The target is the sorbose-specific enzyme IIB component of a bacterial phosphotransferase system, which couples sugar uptake to phosphorylation. The binding site combines a partly hydrophobic helical surface with neighbouring loops that carry charged side chains. The starting binder is a 68-residue minibinder with three helices. All structures and binding effects described here come from computation, not experiment.

Target sequence: MGVVNLARVDERLIHGQVMLTLSKRNGVNSIFVVDDVVAKDKFMKDLYKSAGSRTGQKTIVMTEEKCKYYWDEFEFKEYSCILITKSVKGIYNLVTHGVPMKDLNIGGIAKKSDDDVLVTKSVYLNKEDAKLLKELNEEHGVENIYFQATPSSPLSSLQDVLKQFDL

Starting binder: MSEEEENRALFKGFASKLSDKELEEMLKSVKKIMKDSDLADSEFYRTLKEVVIEEIEERKRRGGGGEA

Predicted starting complex, target first:
């Protein structure tokens, strides 16, 4: 049975130096990129596989639906993966489907509206996403949710971030 | 190296391995994704598009004397 070693939200999906560092986490043997747009385009899929291979890790690029199927039928085989989506909603859909995740890093979300809040360096969040993260933490077993753009960047806890949204 | 420099290096390395036909197909694909997904302002996709265009233009300059 496989495991999601670390789930990460990053709008860029793969960021070279960050992925090099994260791929060295104990037991990691793969990178799962879960994004419908990227997975359905031959060139984007190959680009992200190429980017991931520079870390020395096997990179699998999937649609959300294929990722759910891969869990349901094979439980991710023997992979201990870093699983990356572009959005909080992407993680939410996988977890609520039944993909177990314990550790979630919110790494890169750009500002999209005036209502977005800068919750740590380079990470913006809106109230809708904050509500999803609260639910993941309280109801879906995502025990550790933290906001950190890179391993060397300032870290914000979920509790501090939820307070900013009156949650 | 800056994130932009890292991305350009990755994109250039990838694009340089494609055939002329594949480059033209890739450019069409990037433009379609940017339009369909409202990513015109994405620095990632703008940089990718620029690198693909640059590679196409560079090959035209090199092939201008030898393309027949």
């Amino acid at each position: 049975m496989g495991v999601v070693n670390l789930a990460r939200v990053d709008e860029r999906l793969i960021h070279g130096q960050v992925m090099l560092t994260l791929s060295k986490r104990n037991g990691v043997n793969s990178i799962f990129v879960v994004d419908d747009v990227v997975a359905k385009d031959k060139f984007m899929k190959d680009l992200y596989k190429s980017a991931g291979s520079r870390t020395g890790q096997k990179t699998i690029v999937m649609t959300e639906e294929k990722c759910k199927y891969y869990w349901d039928e094979f439980e991710f085989k023997e992979y201990s993966c870093i699983l990356i989506t572009k959005s909080v909603k992407g993680i939410y859909n996988l977890v609520t489907h039944g993909v177990p995740m314990k550790d979630l890093n919110i790494g890169g979300i750009a500002k999209k509206s005036d209502d977005d809040v800068l919750v740590t360096k380079s990470v913006y969040l809106n109230k809708e996403d904050a509500k999803l993260l609260k639910e993941l933490n309280e109801e879906h077993g995502v025990e550790n949710i933290y906001f950190q753009a890179t391993p060397s960047s300032p870290l914000s806890s979920l509790q501090d971030v939820l307070k900013q949204f009156d949650l | 190296m800056s994130e932009e420099e890292e991305n350009r290096a990755l994109f250039k390395g990838f694009a340089s391995k494609l055939s002329d036909k594949e480059l033209e197909e890739m450019l069409k694909s990037v433009k379609k994704i940017m339009k369909d997904s409202d990513l015109a302002d994405s620095e990632f996709y703008r940089t990718l598009k620029e690198v693909v265009i640059e590679e196409i233009e560079e090959r035209k300059r090199r092939g201008g004397g030898g393309e027949a």

Each variant is built on and compared with the baseline, the best design up to that point.

## Variant 1: L10F/I33Y

The predicted binding outcome for L10F/I33Y is a large gain. In binder helix 1, F10 keeps the leucine's contacts with target L47 and A51 and also reaches S50 and R54. In helix 2, Y33 keeps target V37 and trades D41 for V38 and M44. The pose shifts: binder F14, S29 and S37 gain contacts, while helix 3 loses its packing against target M44 and Y48. The larger rings plausibly cover more nonpolar surface, though their contributions cannot be separated. Both edits enter the baseline.

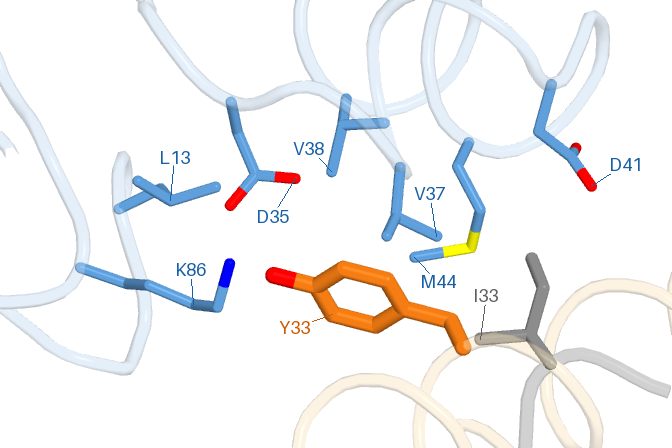
I33Y beside target V37, V38, D41 and M44, with the old side chain gray, the new one orange and target residues blue. In every panel, a dashed line is a polar contact in that particular model; some don't hold up in repeat predictions, and the text doesn't count them.

## Variant 2: S2T

S2T leaves the binder's predicted hold on the target about as it was. Neither residue makes a lasting target contact from the N-terminal loop. Binder S29 loses its packing on target F43, apparently at little cost. The edit is not kept.

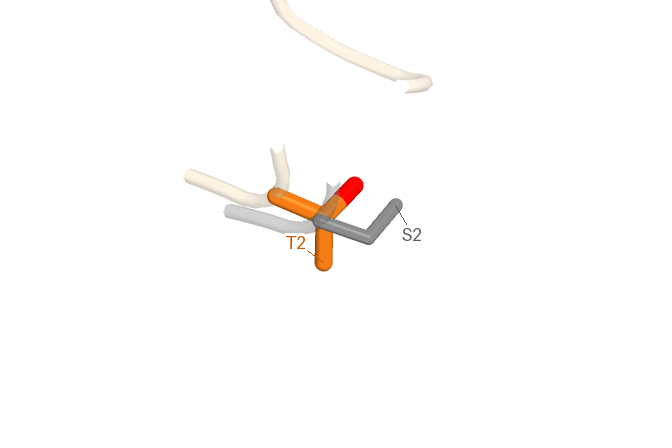
S2T, with no target residue near enough to be drawn.

## Variant 3: F14L

F14L is predicted to be strongly destabilizing for binding. In helix 1, the phenylalanine lies against target D46, L47 and S50, whereas leucine only grazes the last two. Binder F10 also loses target L47, and a new hydrogen bond from binder Y45 to the target R12 backbone does not compensate. Leucine seems too small for this surface, and F14 stays.

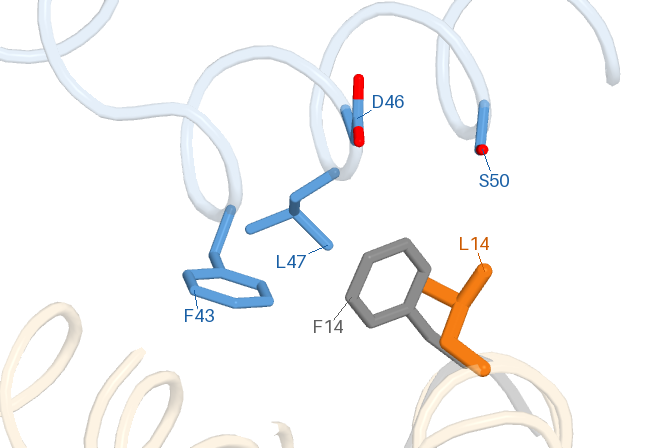
F14L beside target F43, D46, L47 and S50.

## Variant 4: F44S

The computed effect of F44S on binding is highly detrimental. Binder F44, in helix 3, rests against target R12 and H15, and serine retains only R12. Binder Y45 also loses its hydrogen bond to the target E11 backbone. Arginine and histidine both pack well against aromatic rings, which may explain why a small polar residue serves poorly. F44 stays.

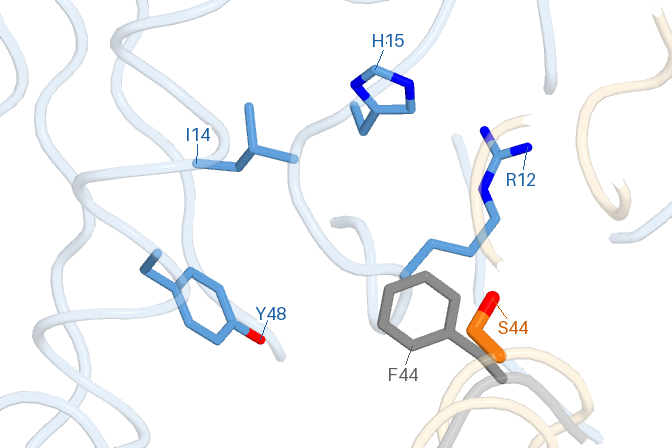
F44S beside target R12, I14, H15 and Y48.

## Variant 5: Y33L

The Y33L variant shows much poorer predicted binding. Leucine keeps target V37 and M44 but misses V38. The nearby contact between binder S37 and target K86 also disappears, as does the backbone hydrogen bond from binder D38 to target K112. Tyrosine's bulk probably both fills this patch and positions the end of helix 2. Y33 stays.

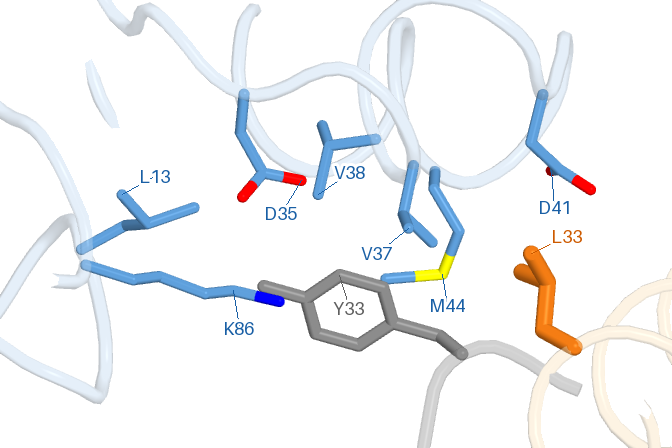
Y33L beside target V37, V38, M44 and K86.

## Variant 6: F44Y

For F44Y, the predicted binding outcome is a wash. Tyrosine preserves the packing on target R12 and H15 and adds a hydrogen bond to the target I14 backbone. Together with F44S, this suggests that the ring is what matters, and the new bond may only repay the cost of removing water from the hydroxyl. The baseline is unchanged.

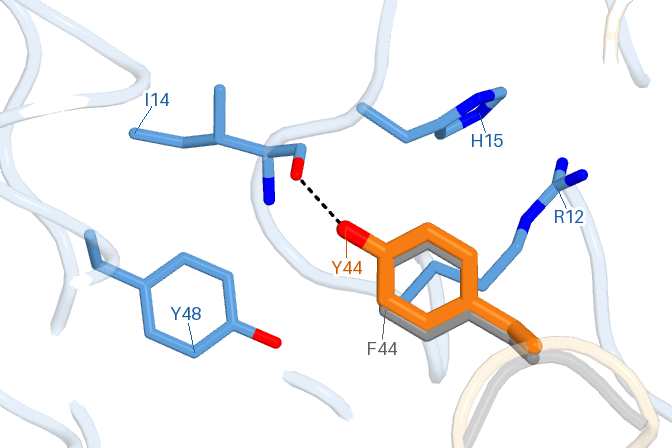
F44Y beside target R12, I14, H15 and Y48.

## Variant 7: E6A/D38F

E6A/D38F leaves the modelled hold far looser. In helix 1, E6 packs and hydrogen-bonds with target Q17, while alanine merely brushes target R54. In the binder loop after helix 2, F38 finds no stable partner, and the backbone hydrogen bond to target K112 is gone. Binder E3 also loses its hydrogen bond to target H15. Either edit could be responsible, and neither is kept.

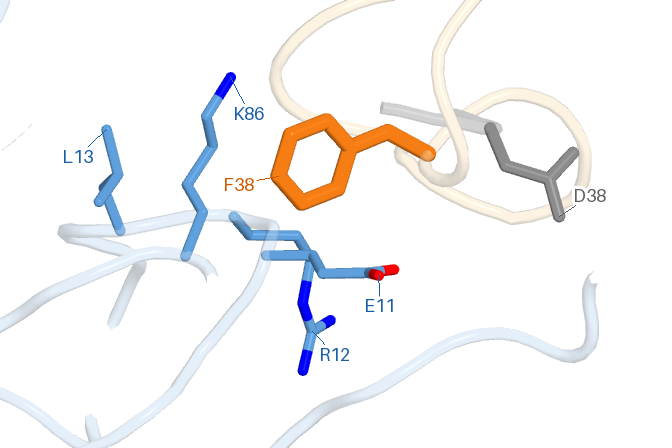
D38F near target E11, R12, L13 and K86, with the old binder superimposed on the new pose.

## Variant 8: E25D/L48V

E25D/L48V is expected to destabilize binding severely. The shorter D25, in helix 2, still meets target F43, but V48, in helix 3, almost loses the leucine's contact with target L47. The salt bridge from binder E3 to target R12 also breaks. Both new residues favor helices less than those they replace, which may add to the loss. Neither is kept.

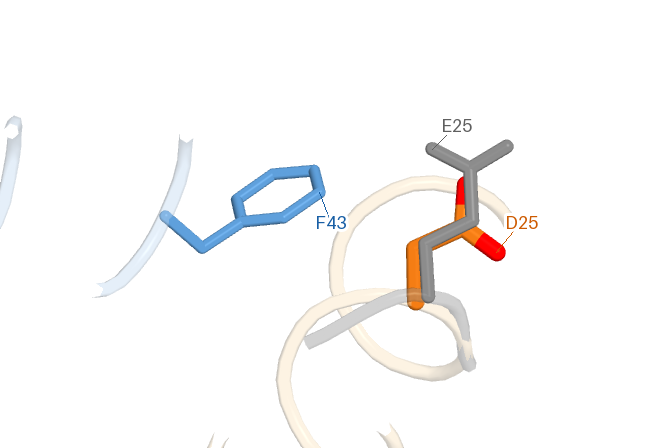
E25D beside target F43.

## Variant 9: F10M/L39D

The predicted effect of F10M/L39D is very unfavorable. No reliable binding pose emerges, so the new contacts are unknown. The edits remove the ring that spans target L47, S50, A51 and R54, and put a negative charge at a loop position that packed on the acidic target E11. Lost packing and charge repulsion are both plausible causes. The baseline stands.

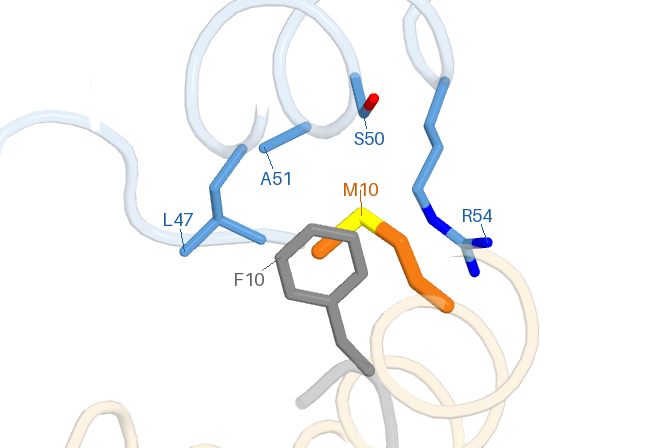
F10M beside target L47, S50, A51 and R54.

## Variant 10: F11M/M26I

The F11M/M26I variant shows far weaker predicted binding, and its placement on the target is uncertain. In the baseline, binder F11 in helix 1 contacts target L47, and binder M26 in helix 2 contacts target F43. Losing a ring or introducing a β-branched residue could disturb how these helices sit, but neither edit is isolated. Both are discarded.

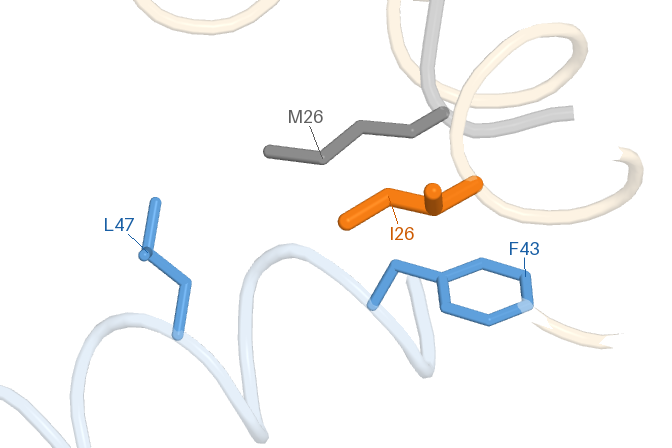
M26I beside target F43 and L47.

## Variant 11: L39V/L48Y

The computed binding outcome for L39V/L48Y is a large loss. V39 scarcely reaches target E11, which the leucine packed against, while Y48 keeps target L47 and adds M44. Binder E3 gains target G16 but loses its salt bridge with R12. The weakened loop contacts may outweigh the added packing, or tyrosine may fit poorly. Neither edit is kept.

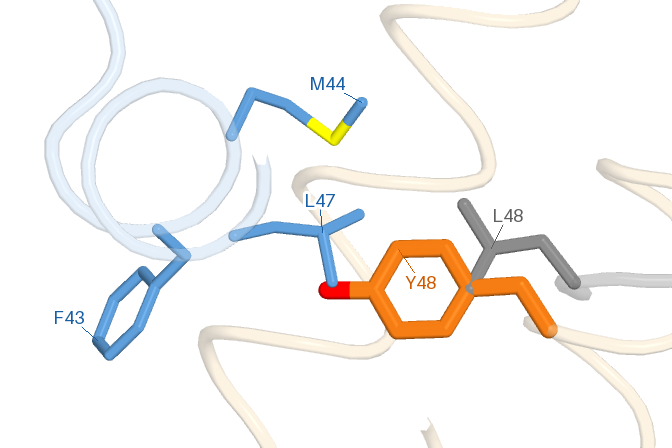
L48Y beside target F43, M44 and L47.

## Variant 12: E6M

E6M leaves the predicted hold essentially unchanged. Methionine packs on target Q17 as glutamate did, without the hydrogen bond. That bond therefore appears dispensable when a long side chain keeps the contact. The baseline retains E6.

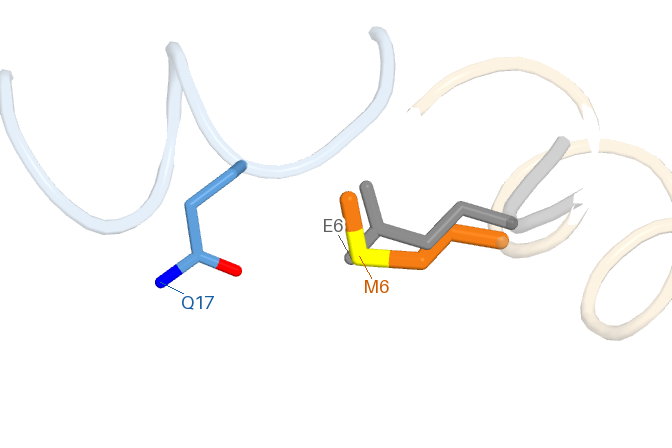
E6M beside target Q17.

## Variant 13: F11L/Y33F

F11L/Y33F is modelled as strongly destabilizing for binding. L11 still contacts target L47, and F33 keeps target V37, V38 and M44 while adding D41, so the direct contacts do not explain the result. As with Y33L, binder S37 and D38 lose target K86 and K112. This hints at a role for the tyrosine hydroxyl, although F11L could also be the cause. Both edits are discarded.

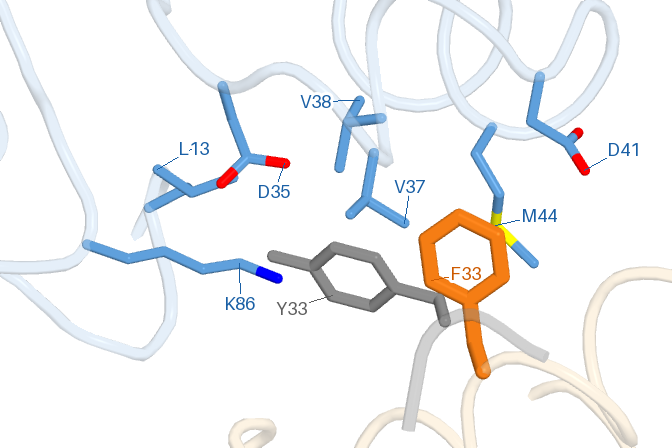
Y33F beside target V37, V38, D41, M44 and K86.

## Variant 14: E22K/E25Q

The predicted effect of E22K/E25Q on binding is neutral. Both helix 2 positions pack on target F43 before and after. Since one charge is reversed and the other removed, the contact probably relies on the side chains' methylene groups more than their tips. The edits are not kept.

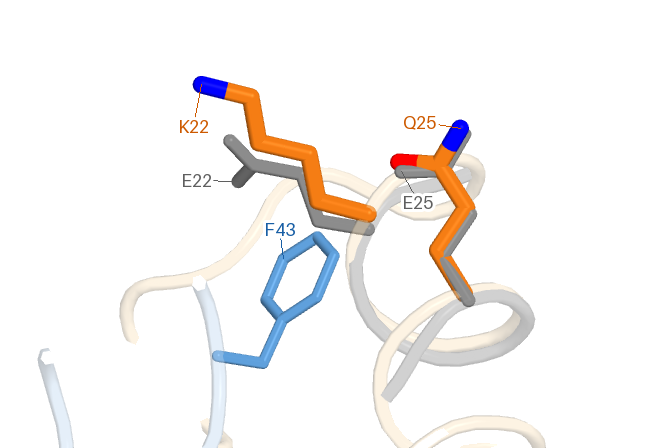
E22K and E25Q beside target F43.

## Variant 15: S37Q

The S37Q variant shows poorer predicted binding. At the end of helix 2, serine's packing on target K86 gives way to a glutamine hydrogen bond, and binder Y33 also bonds to K86. However, binder D38 loses its bond to target K112, and binder L39 leaves target E11. The longer side chain may displace the adjoining loop. S37 stays.

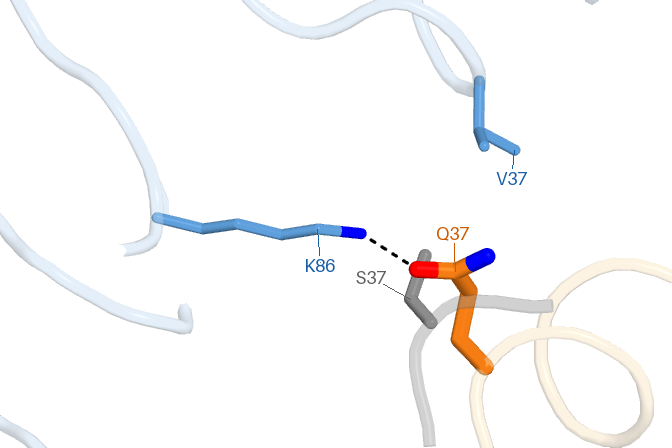
S37Q beside target V37 and K86.

## Variant 16: F10M/F11Y

For F10M/F11Y, the predicted binding outcome is a large loss, with no dependable pose. The original rings both contact target L47, and F10 extends to S50, A51 and R54. Both variants containing F10M lack a clear pose, which points to a need for that ring, though each carries a second edit. The baseline stands.

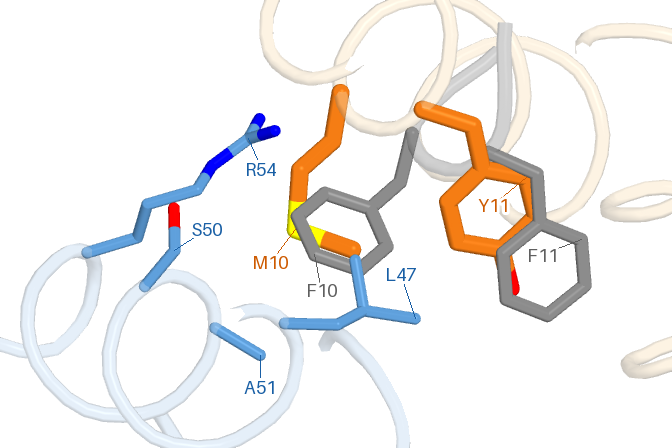
F10M and F11Y shown with target L47, S50, A51 and R54.

## Variant 17: M26F

M26F leaves the predicted hold tighter. In helix 2, methionine contacts only target F43, whereas phenylalanine reaches both F43 and L47. Binder S29 and L48 give up their packing on F43 and L47, respectively. A rigid ring bridging these hydrophobic side chains probably covers them more effectively. M26F joins the baseline.

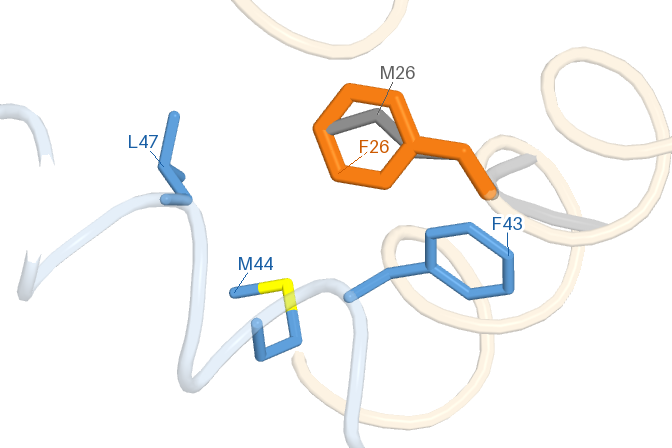
M26F beside target F43, M44 and L47.

## Variant 18: E22Y/S29K

E22Y/S29K is computed to be highly destabilizing for binding. Y22 packs on target F43 as glutamate did. In the same helix, K29 replaces serine's hydrogen bond to target D41 with packing on D41 and F43, and forms no salt bridge despite the opposite charges. The lost bond or crowding around F43 could account for the result. Neither edit is kept.

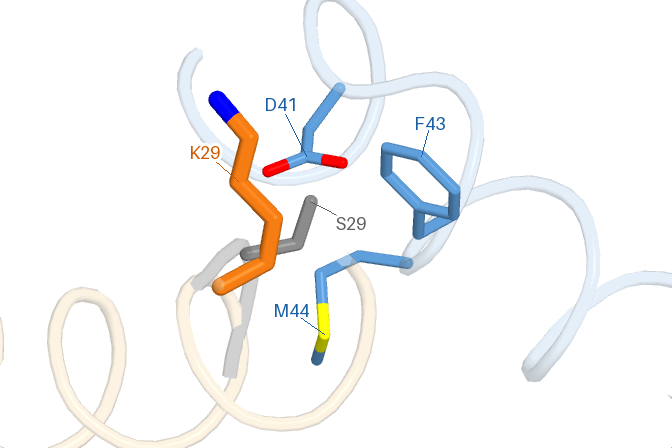
S29K beside target D41, F43 and M44.

## Variant 19: E3W/F14L

The expected effect of E3W/F14L on binding is strongly detrimental. In helix 1, W3 packs on target Q17 but gives up glutamate's salt bridge with target R12 and hydrogen bond to H15. L14 again only skims target L47 and S50, and binder F10 and F26 both lose L47. F14L alone gave a large predicted loss, so the share due to E3W is unknown. Both are discarded.

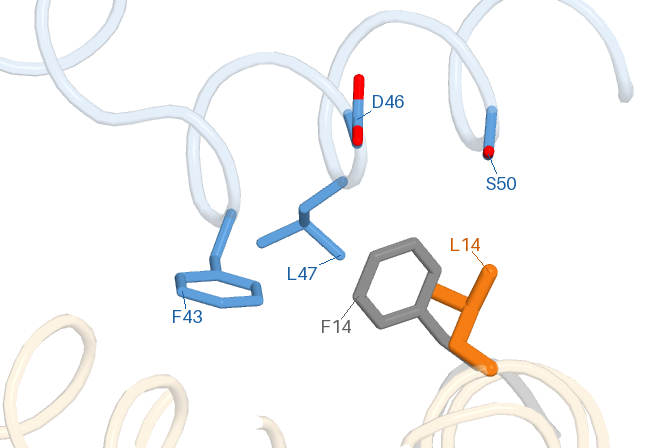
F14L beside target F43, D46, L47 and S50.

## The resulting design

The best design is variant 17, which carries L10F/M26F/I33Y. Its modelled interface is confident, and it is predicted to bind far better than the starting binder.

Final binder: MSEEEENRAFFKGFASKLSDKELEEFLKSVKKYMKDSDLADSEFYRTLKEVVIEEIEERKRRGGGGEA

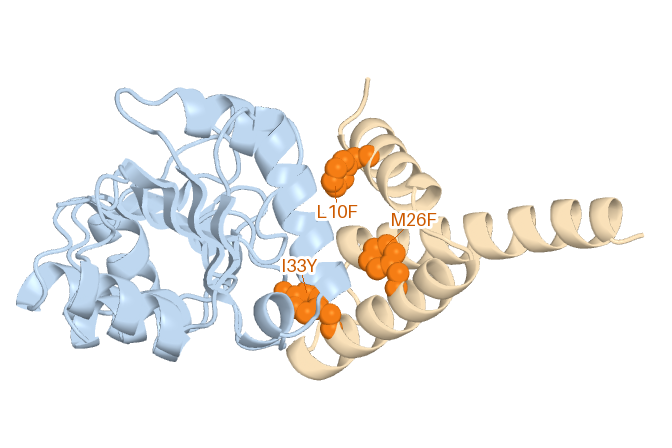
The whole complex, with the target pale blue, the binder pale orange and the side chains changed from the start as orange spheres.

## What the target favors

The predictions favor aromatic side chains across the target's helical surface: binder F10 over target L47, S50, A51 and R54, F14 over D46, L47 and S50, F26 over F43 and L47, and Y33 over V37, V38 and M44. Binder position 44 also calls for a ring, either phenylalanine or tyrosine, against target R12 and H15. Single edits support positions 14, 26, 33 and 44, while the evidence for position 10 comes from paired edits.

Around these rings, the favored design keeps a small residue at binder position 37 and polar links from binder E3 to target R12 and H15, S29 to target D41, and the D38 backbone to target K112. These links are not tested in isolation. Binder positions 2, 6, 22 and 25 tolerate some substitutions with no predicted benefit.

The predictions argue against replacing the interface rings with smaller side chains, even hydrophobic leucine, and against glutamine at binder position 37. Changes at binder F11, L39 and L48 warrant caution, since they appear only in pairs that fare badly. An added hydrogen bond does not by itself improve predicted binding, and the gains here accompany broader aromatic packing.